The target is a DUF2620 domain-containing protein from Gammaproteobacteria.

Target sequence: MMKKIGIAGLQREQIKTLIELTAPGEFECHILSDMDAAMKVKTGDLDYYIGACNTGAGAALSMAIAIIGYNKSATIAKPGIKAKPEQITQFIAEGKVAFGLSVEHVEHAVPLLISQLR

Starting minibinder sequence: DDEELYEELEELLEEIEEELEAEESGFDLEDLENARHGVRAQLRNFEFFDPEDRAMIRRFIRAVRRRLRQ

Modelled complex:
């Protein structure tokens, strides 16, 4: 069963490329608006939401928080603070399905997240 | 422009809080609370947003208001 990821916010093509490089053929990636991606995760048409913005917590993730749920959303990387693998593990164990990250960390954080979602 | 956007977020928060306190609201409580969390996240991080983020913030405000009106 192939997992489906909605990619919203900034740097969406780069995020898609990183997912495909990290886990070739394992995810179906959809570049969508933040509203469309969040709604599709809420309805079950997508399994995960990934959104990048300059803060990682606000502009792109707020739509996921509002539509998917606060308890299902997490920021994995912030300005000046790289993603921590053990924190990602904990978020996944908590049932998080919507992930926000700062654009400055896309190249580091996306492979870490995907390696754990695969 | 940024001050106007911040004020729109504050007004939206007030609208959501009024709905949460309203008896017999037509909205799902969980949806209202999640909308409140989303607005609070925008406000908490507002001073760190760049021009690239503004379109997403405006889209967020419109999306939440549309849900509150429908």

Every structure and every change in binding described here is computed rather than measured.

Q: What happens on changing the binder's aspartate 31 to isoleucine?

A: Computed binding falls sharply, so the starting sequence remains the working design. Asp31, in helix 2, forms a salt bridge with the target's Lys42. Isoleucine has no charge to offer, which may be why the mutant cannot be placed reliably on the target.

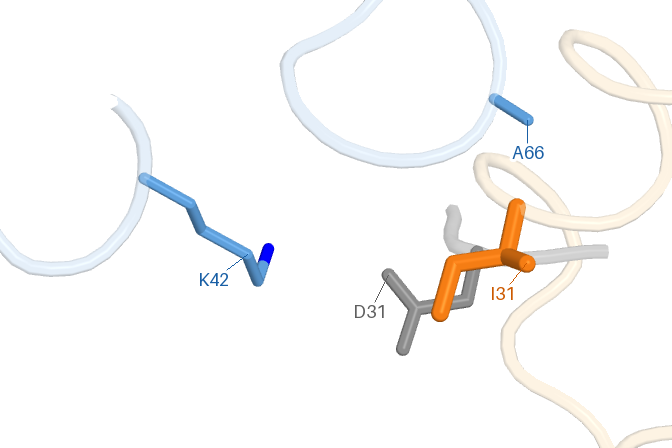
Aspartate 31 to isoleucine, with the old side chain in gray, the new one in orange and the target's Lys42 and Ala66 in blue. Each close-up shows one of several predicted models, with close polar atoms joined by dashes; the discussion ignores those that don't recur across predictions.

Q: How does arginine 67 to tyrosine fare in the binder's helix 3?

A: It comes out level in the prediction and is not kept. Arg67 lies near the target's Lys42, another positive charge, while tyrosine makes no lasting contact. Any repulsion between the two charges seems to cost little.

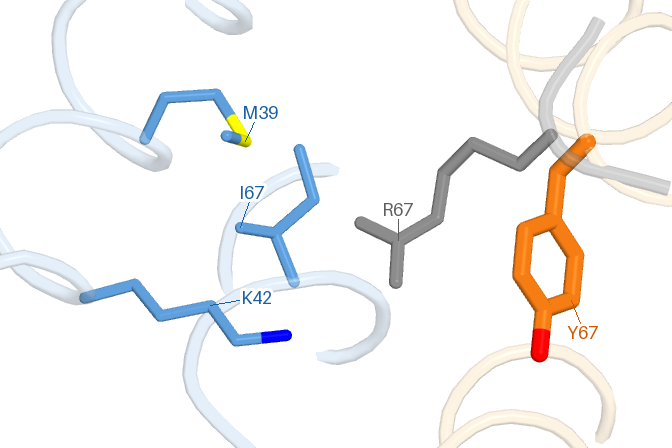
Arginine 67 to tyrosine, shown with target residues Met39, Lys42 and Ile67.

Q: What does phenylalanine 60 to serine do?

A: Computed binding goes down, and Phe60 stays. Its ring, on binder helix 3, rests against the target's Ser62 and Met63. Small, polar serine probably cannot cover that surface, and the mutant has no dependable predicted position.

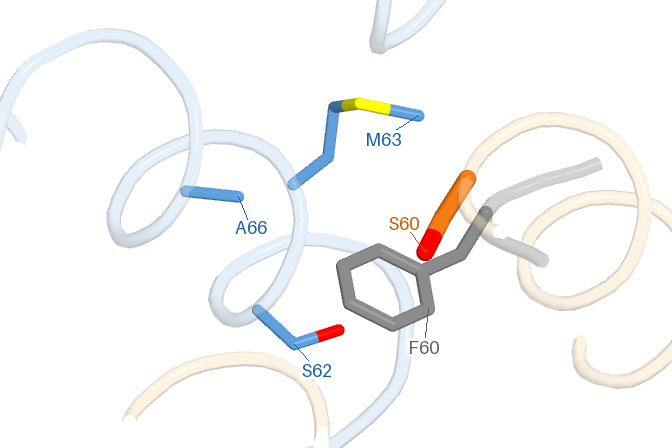
Phenylalanine 60 to serine, with the target's Ser62, Met63 and Ala66.

Q: And phenylalanine 60 to tyrosine?

A: This mutant also comes out behind in the prediction and is dropped. Tyrosine keeps the ring but adds a hydroxyl, which may be too polar or too bulky beside the target's Met63. The modelled complex is too uncertain to say which.

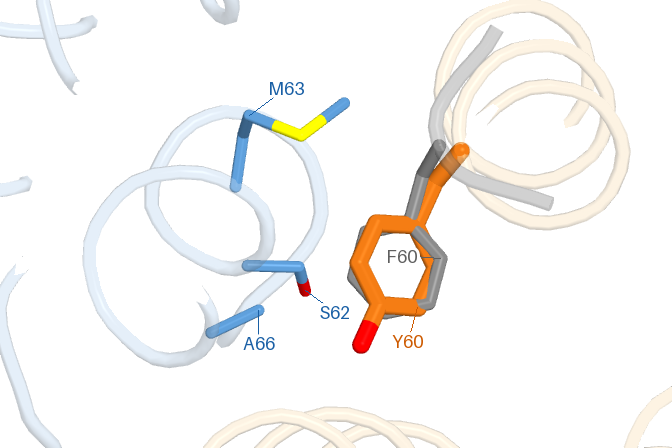
Phenylalanine 60 to tyrosine, with the target's Ser62, Met63 and Ala66.

Q: What follows from asparagine 45 to glutamate in binder helix 2?

A: Computed binding goes up, and Glu45 joins the working design. Asparagine only leans on the target's Thr55. Glutamate keeps that contact and adds hydrogen bonds to Thr55 and the backbone of target Gly58, probably because its longer side chain brings acceptor oxygens within reach of this loop.

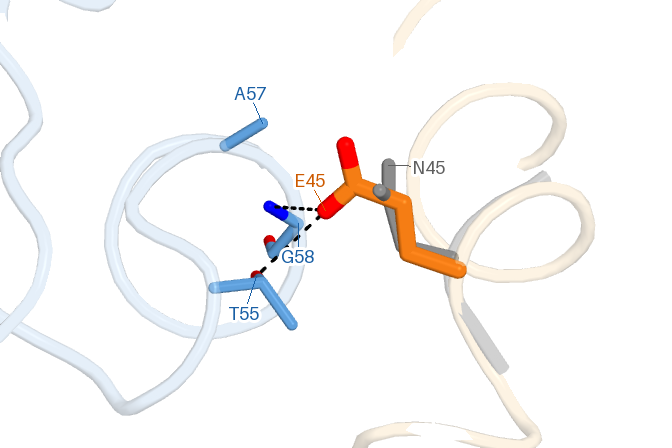
Asparagine 45 to glutamate, alongside target residues Thr55, Ala57 and Gly58.

Q: How does the binder respond to glutamate 52 to tryptophan?

A: It comes out far behind in the prediction, so Glu52 is retained. This helix 3 residue lies against the target's Leu10. Although tryptophan might seem a natural partner for leucine, the mutant finds no convincing placement. The rigid ring may be too large, or the lost charge may matter.

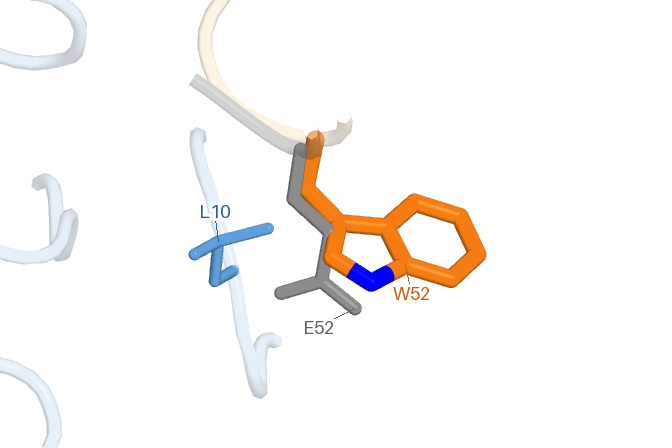
Glutamate 52 to tryptophan, with the target's Leu10.

Q: What about phenylalanine 60 to isoleucine?

A: Computed binding drops steeply, and the replacement is discarded. No reliable complex emerges, even though isoleucine is hydrophobic. Together with the serine and tyrosine mutants, this suggests that the target's Ser62 and Met63 suit a flat, nonpolar ring.

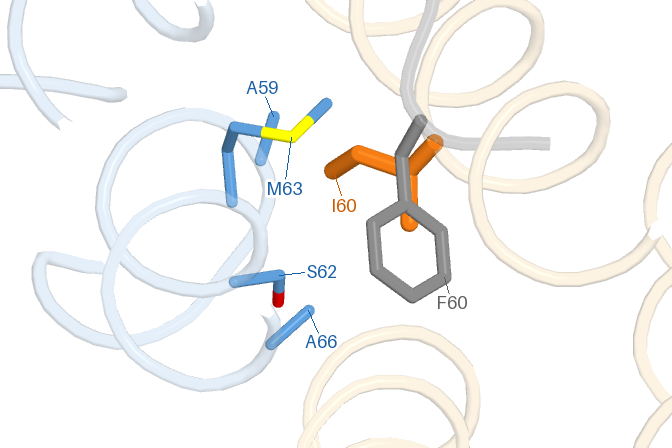
Phenylalanine 60 to isoleucine, amid target residues Ala59, Ser62, Met63 and Ala66.

Q: What is the effect of alanine 41 to glutamate?

A: Computed binding is essentially unchanged, and Ala41 stays. From binder helix 2, alanine only grazes the target's Ala57, Gly58 and Ile65. Glutamate brushes these and Ser62 without gaining a firm partner, while the binder's Met56 loses touch with target Ala60.

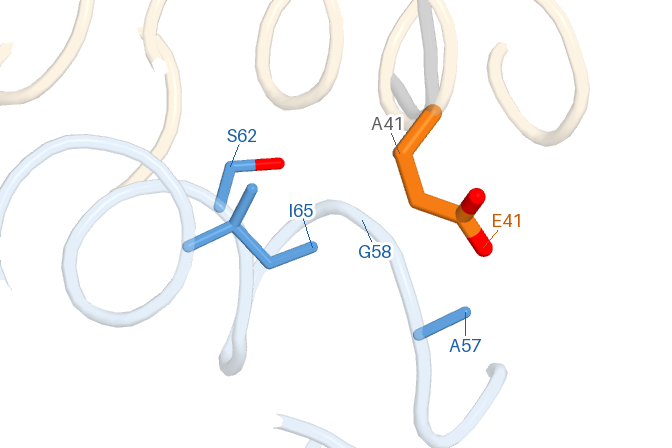
Alanine 41 to glutamate, with the target's Ala57, Gly58, Ser62 and Ile65.

Q: Where does glycine 38 to alanine leave the binder?

A: It comes out ahead in the prediction, and Ala38 is carried forward. Glycine hardly reaches the target's Ser62 and Ile65, whereas alanine's methyl group sits against both and may also steady helix 2. The binder's Gln42 meanwhile trades its packing against Ser62 for a hydrogen bond to the target's Gly58 backbone.

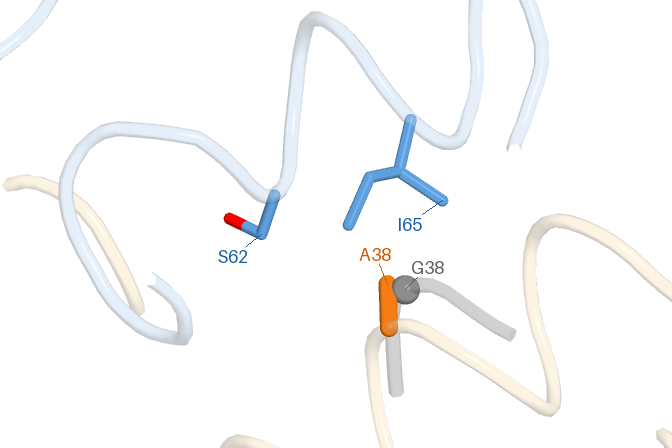
Glycine 38 to alanine, beside target residues Ser62 and Ile65.

Q: What comes of methionine 56 to arginine in binder helix 3?

A: Computed binding declines, so Met56 remains. Methionine nestles against the target's Leu10, Ala59 and Ala60. Arginine instead forms a salt bridge with target Asp34 and a hydrogen bond to the Ala52 backbone, and contact with target Thr55 passes from the binder's Phe49 to Phe48. The new polar links apparently do not repay the lost nonpolar packing.

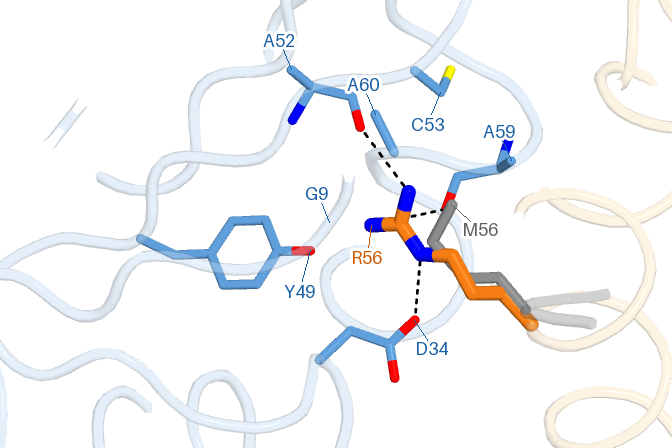
Methionine 56 to arginine, with target residues including Asp34, Ala52, Ala59 and Ala60.

Q: How does asparagine 34 to leucine turn out?

A: The mutant trails far behind in the prediction and is set aside. Asn34, in binder helix 2, touches the target's Gly69 and hydrogen bonds to its Tyr70 backbone. Leucine is similar in size but cannot make that side-chain bond, a plausible reason why the mutant's placement is uncertain.

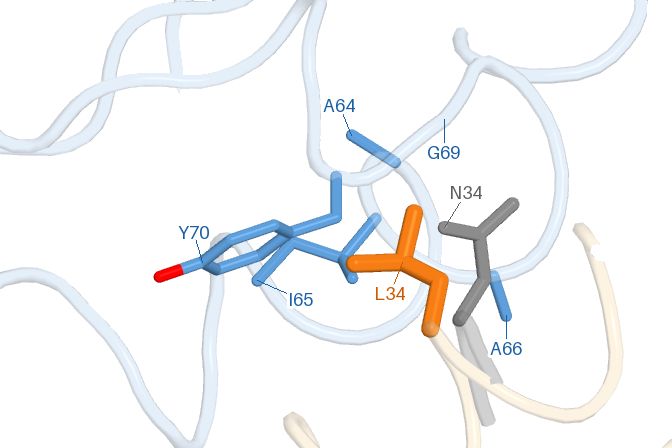
Asparagine 34 to leucine, laid onto the earlier design's pose, with target residues including Ala66, Gly69 and Tyr70.

Q: What happens with glutamine 42 to phenylalanine?

A: There is a large fall in computed binding, and Gln42 is kept. From binder helix 2, glutamine lies against the target's Gly58 and hydrogen bonds to its backbone and to Ser62. A bulky ring can supply neither bond, which probably explains why no trustworthy complex is predicted.

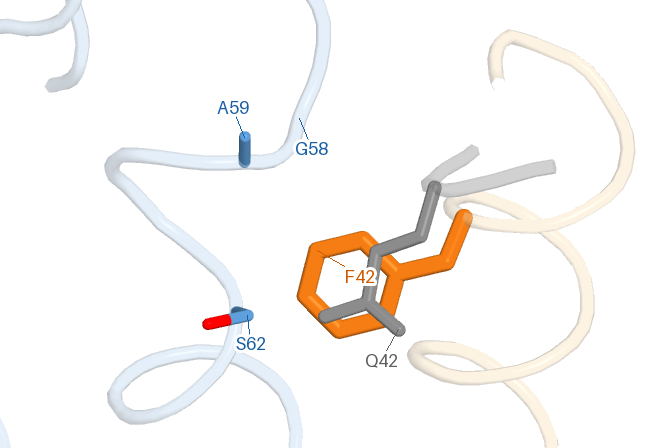
Glutamine 42 to phenylalanine, with the target's Gly58, Ala59 and Ser62.

Q: And histidine 37 to asparagine, in the same helix?

A: Computed binding goes down markedly, so His37 stays. Both side chains touch the target's Tyr70, but their neighbours shift. Binder Asn34 loses its hold on target Gly69 and the Tyr70 backbone, and binder Glu45 loses its hydrogen bond to target Thr55. New packing by the binder's Ala38, Gln42 and Met56 seems not to compensate.

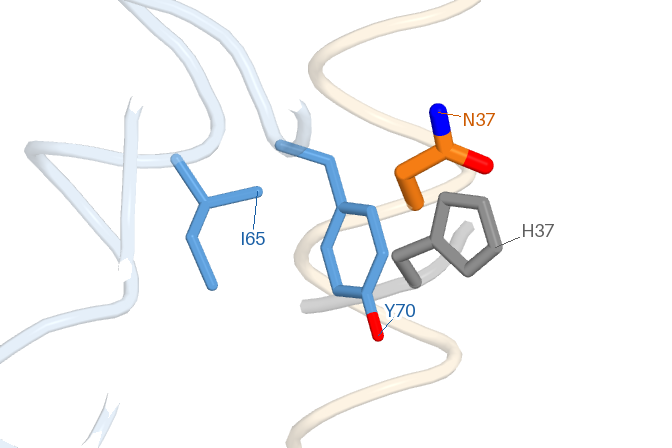
Histidine 37 to asparagine, near target residues Ile65 and Tyr70.

Q: What does aspartate 53 to tyrosine do in binder helix 3?

A: It puts the mutant far behind in the prediction and is not adopted. Aspartate fits against the target's Asn54 and Ala59, while tyrosine keeps only Ala59. Binder Phe49 also leaves target Thr55 and Gly58, although binder Glu47 and Gln42 gain contacts. The larger ring may disturb the fit along this target loop.

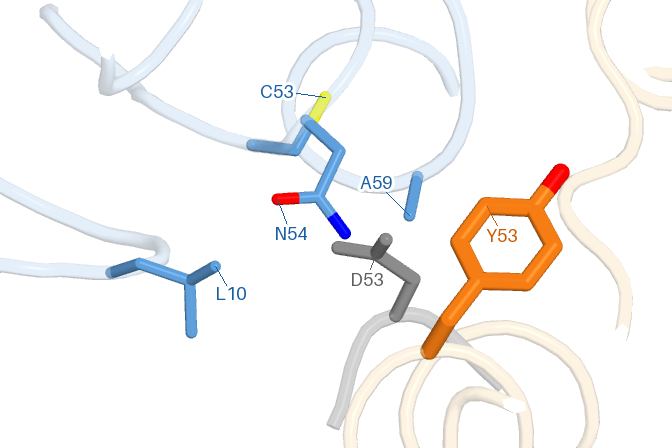
Aspartate 53 to tyrosine, with the target's Leu10, Cys53, Asn54 and Ala59.

Q: How does phenylalanine 48 to leucine compare with the working design?

A: The two are about even in the prediction, and Phe48 remains. At the end of binder helix 2, phenylalanine only skims the target's Asn54 and Thr55. Leucine settles against Thr55, but that contact appears to add little.

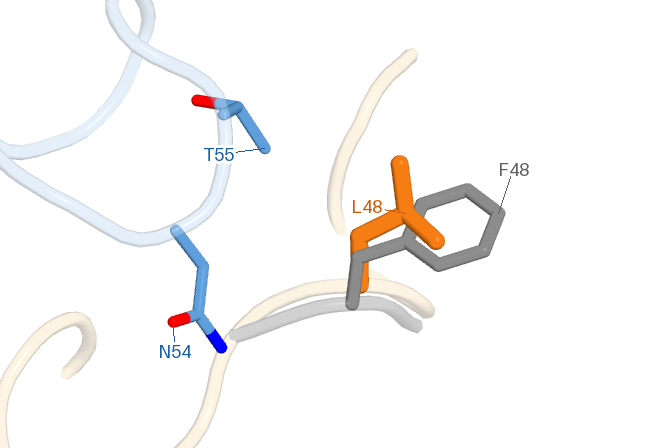
Phenylalanine 48 to leucine, beside target residues Asn54 and Thr55.

Q: What results from isoleucine 57 to threonine?

A: Computed binding holds steady, and the replacement is left out. Ile57, in binder helix 3, lightly touches the target's Gly58 and Ala59, and threonine makes no persistent contact. Elsewhere, binder Gln42 swaps its hydrogen bond to target Gly58 for packing against Ser62, and binder Glu45 meets target Ala57, shifts that may cancel out.

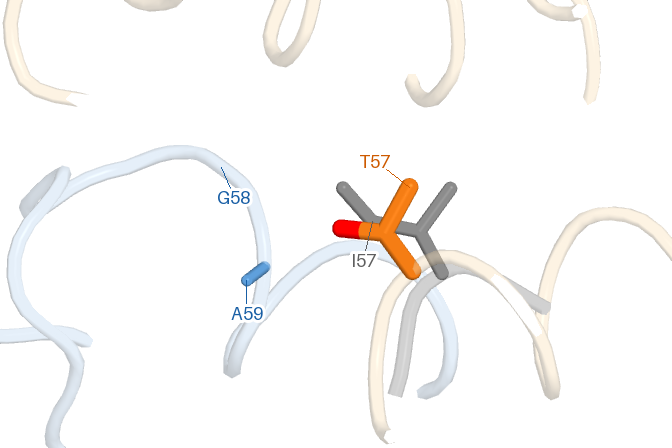
Isoleucine 57 to threonine, with the target's Gly58 and Ala59.

Q: What about alanine 63 to phenylalanine, also in helix 3?

A: Computed binding rises, and Phe63 enters the working design. Alanine reaches only the target's Met63, whereas the ring spans Met35, Met63 and Ile67. Covering more of this hydrophobic patch is the likely benefit.

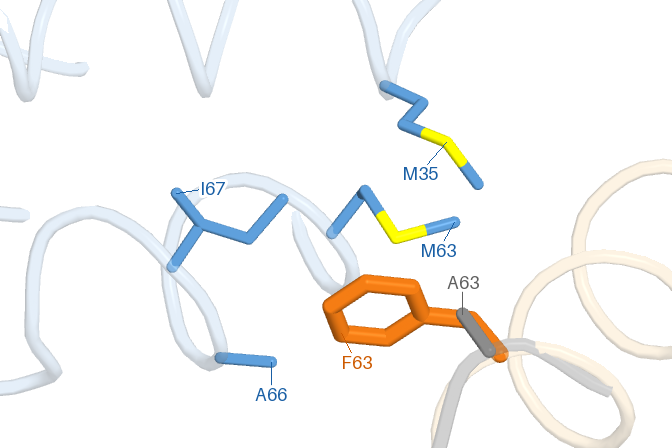
Alanine 63 to phenylalanine, amid target residues Met35, Met63, Ala66 and Ile67.

Q: How does alanine 41 to isoleucine fare?

A: This mutant comes out ahead in the prediction, and Ile41 is kept. Alanine scarcely meets the target's Gly58, while isoleucine presses against its Ala57. Binder Asn34 and Phe49 lose contact with target Ile65 and Ala59, respectively. Since glutamate made little difference here in an earlier design, nonpolar bulk seems more useful than size alone.

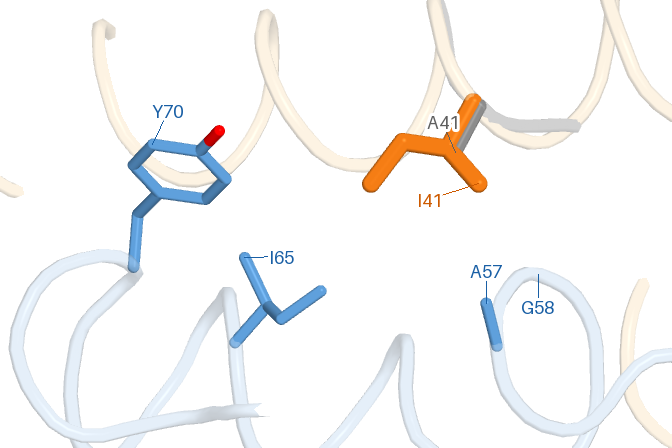
Alanine 41 to isoleucine, with the target's Ala57, Gly58, Ile65 and Tyr70.

The best design overall combines asparagine 45 to glutamate, glycine 38 to alanine, alanine 63 to phenylalanine and alanine 41 to isoleucine. It comes out far ahead of the start in the prediction, with a confidently modelled interface.

Final sequence: DDEELYEELEELLEEIEEELEAEESGFDLEDLENARHAVRIQLREFEFFDPEDRAMIRRFIRFVRRRLRQ

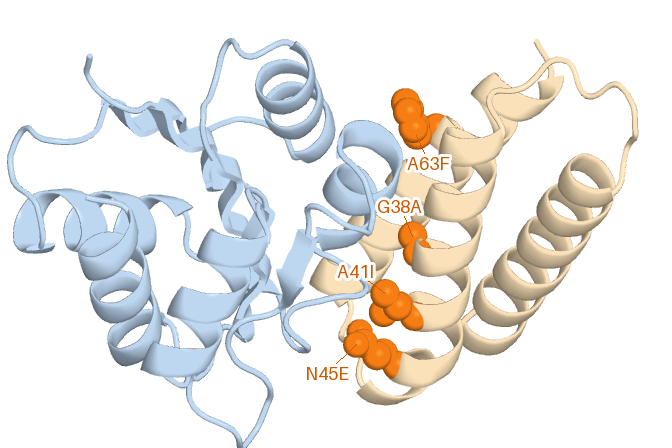
The whole final complex, with the target in pale blue, the binder in pale orange and the side chains that differ from the start as orange spheres.

Against this target, the predictions favor a binder that combines hydrogen bonds to the target's loops with well-fitted nonpolar packing. On binder helix 2, the hydrogen bonding side chains are Asn34 (to the target's Tyr70 backbone), Gln42 (to Gly58 and Ser62) and Glu45 (to Thr55 and Gly58). Among them, His37 rests on target Tyr70, a small Ala38 meets Ser62 and Ile65, and a larger, hydrophobic Ile41 reaches Ala57.

On binder helix 3, they favor flexible, nonpolar Met56 against the target's Leu10, Ala59 and Ala60, and phenylalanines at 60 and 63 around the target's Met63. The binder's acidic Glu52 and Asp53 are best retained, and its Arg59, though never varied, pairs with target Asp34. Binder Asp31 also seems worth keeping, although its salt bridge is absent from the final model.

The predictions disfavor large rings at binder positions 42, 52 and 53, leucine at 34, asparagine at 37, arginine at 56, and serine, tyrosine or isoleucine at 60. The replacements tried at 48, 57 and 67 make little computed difference.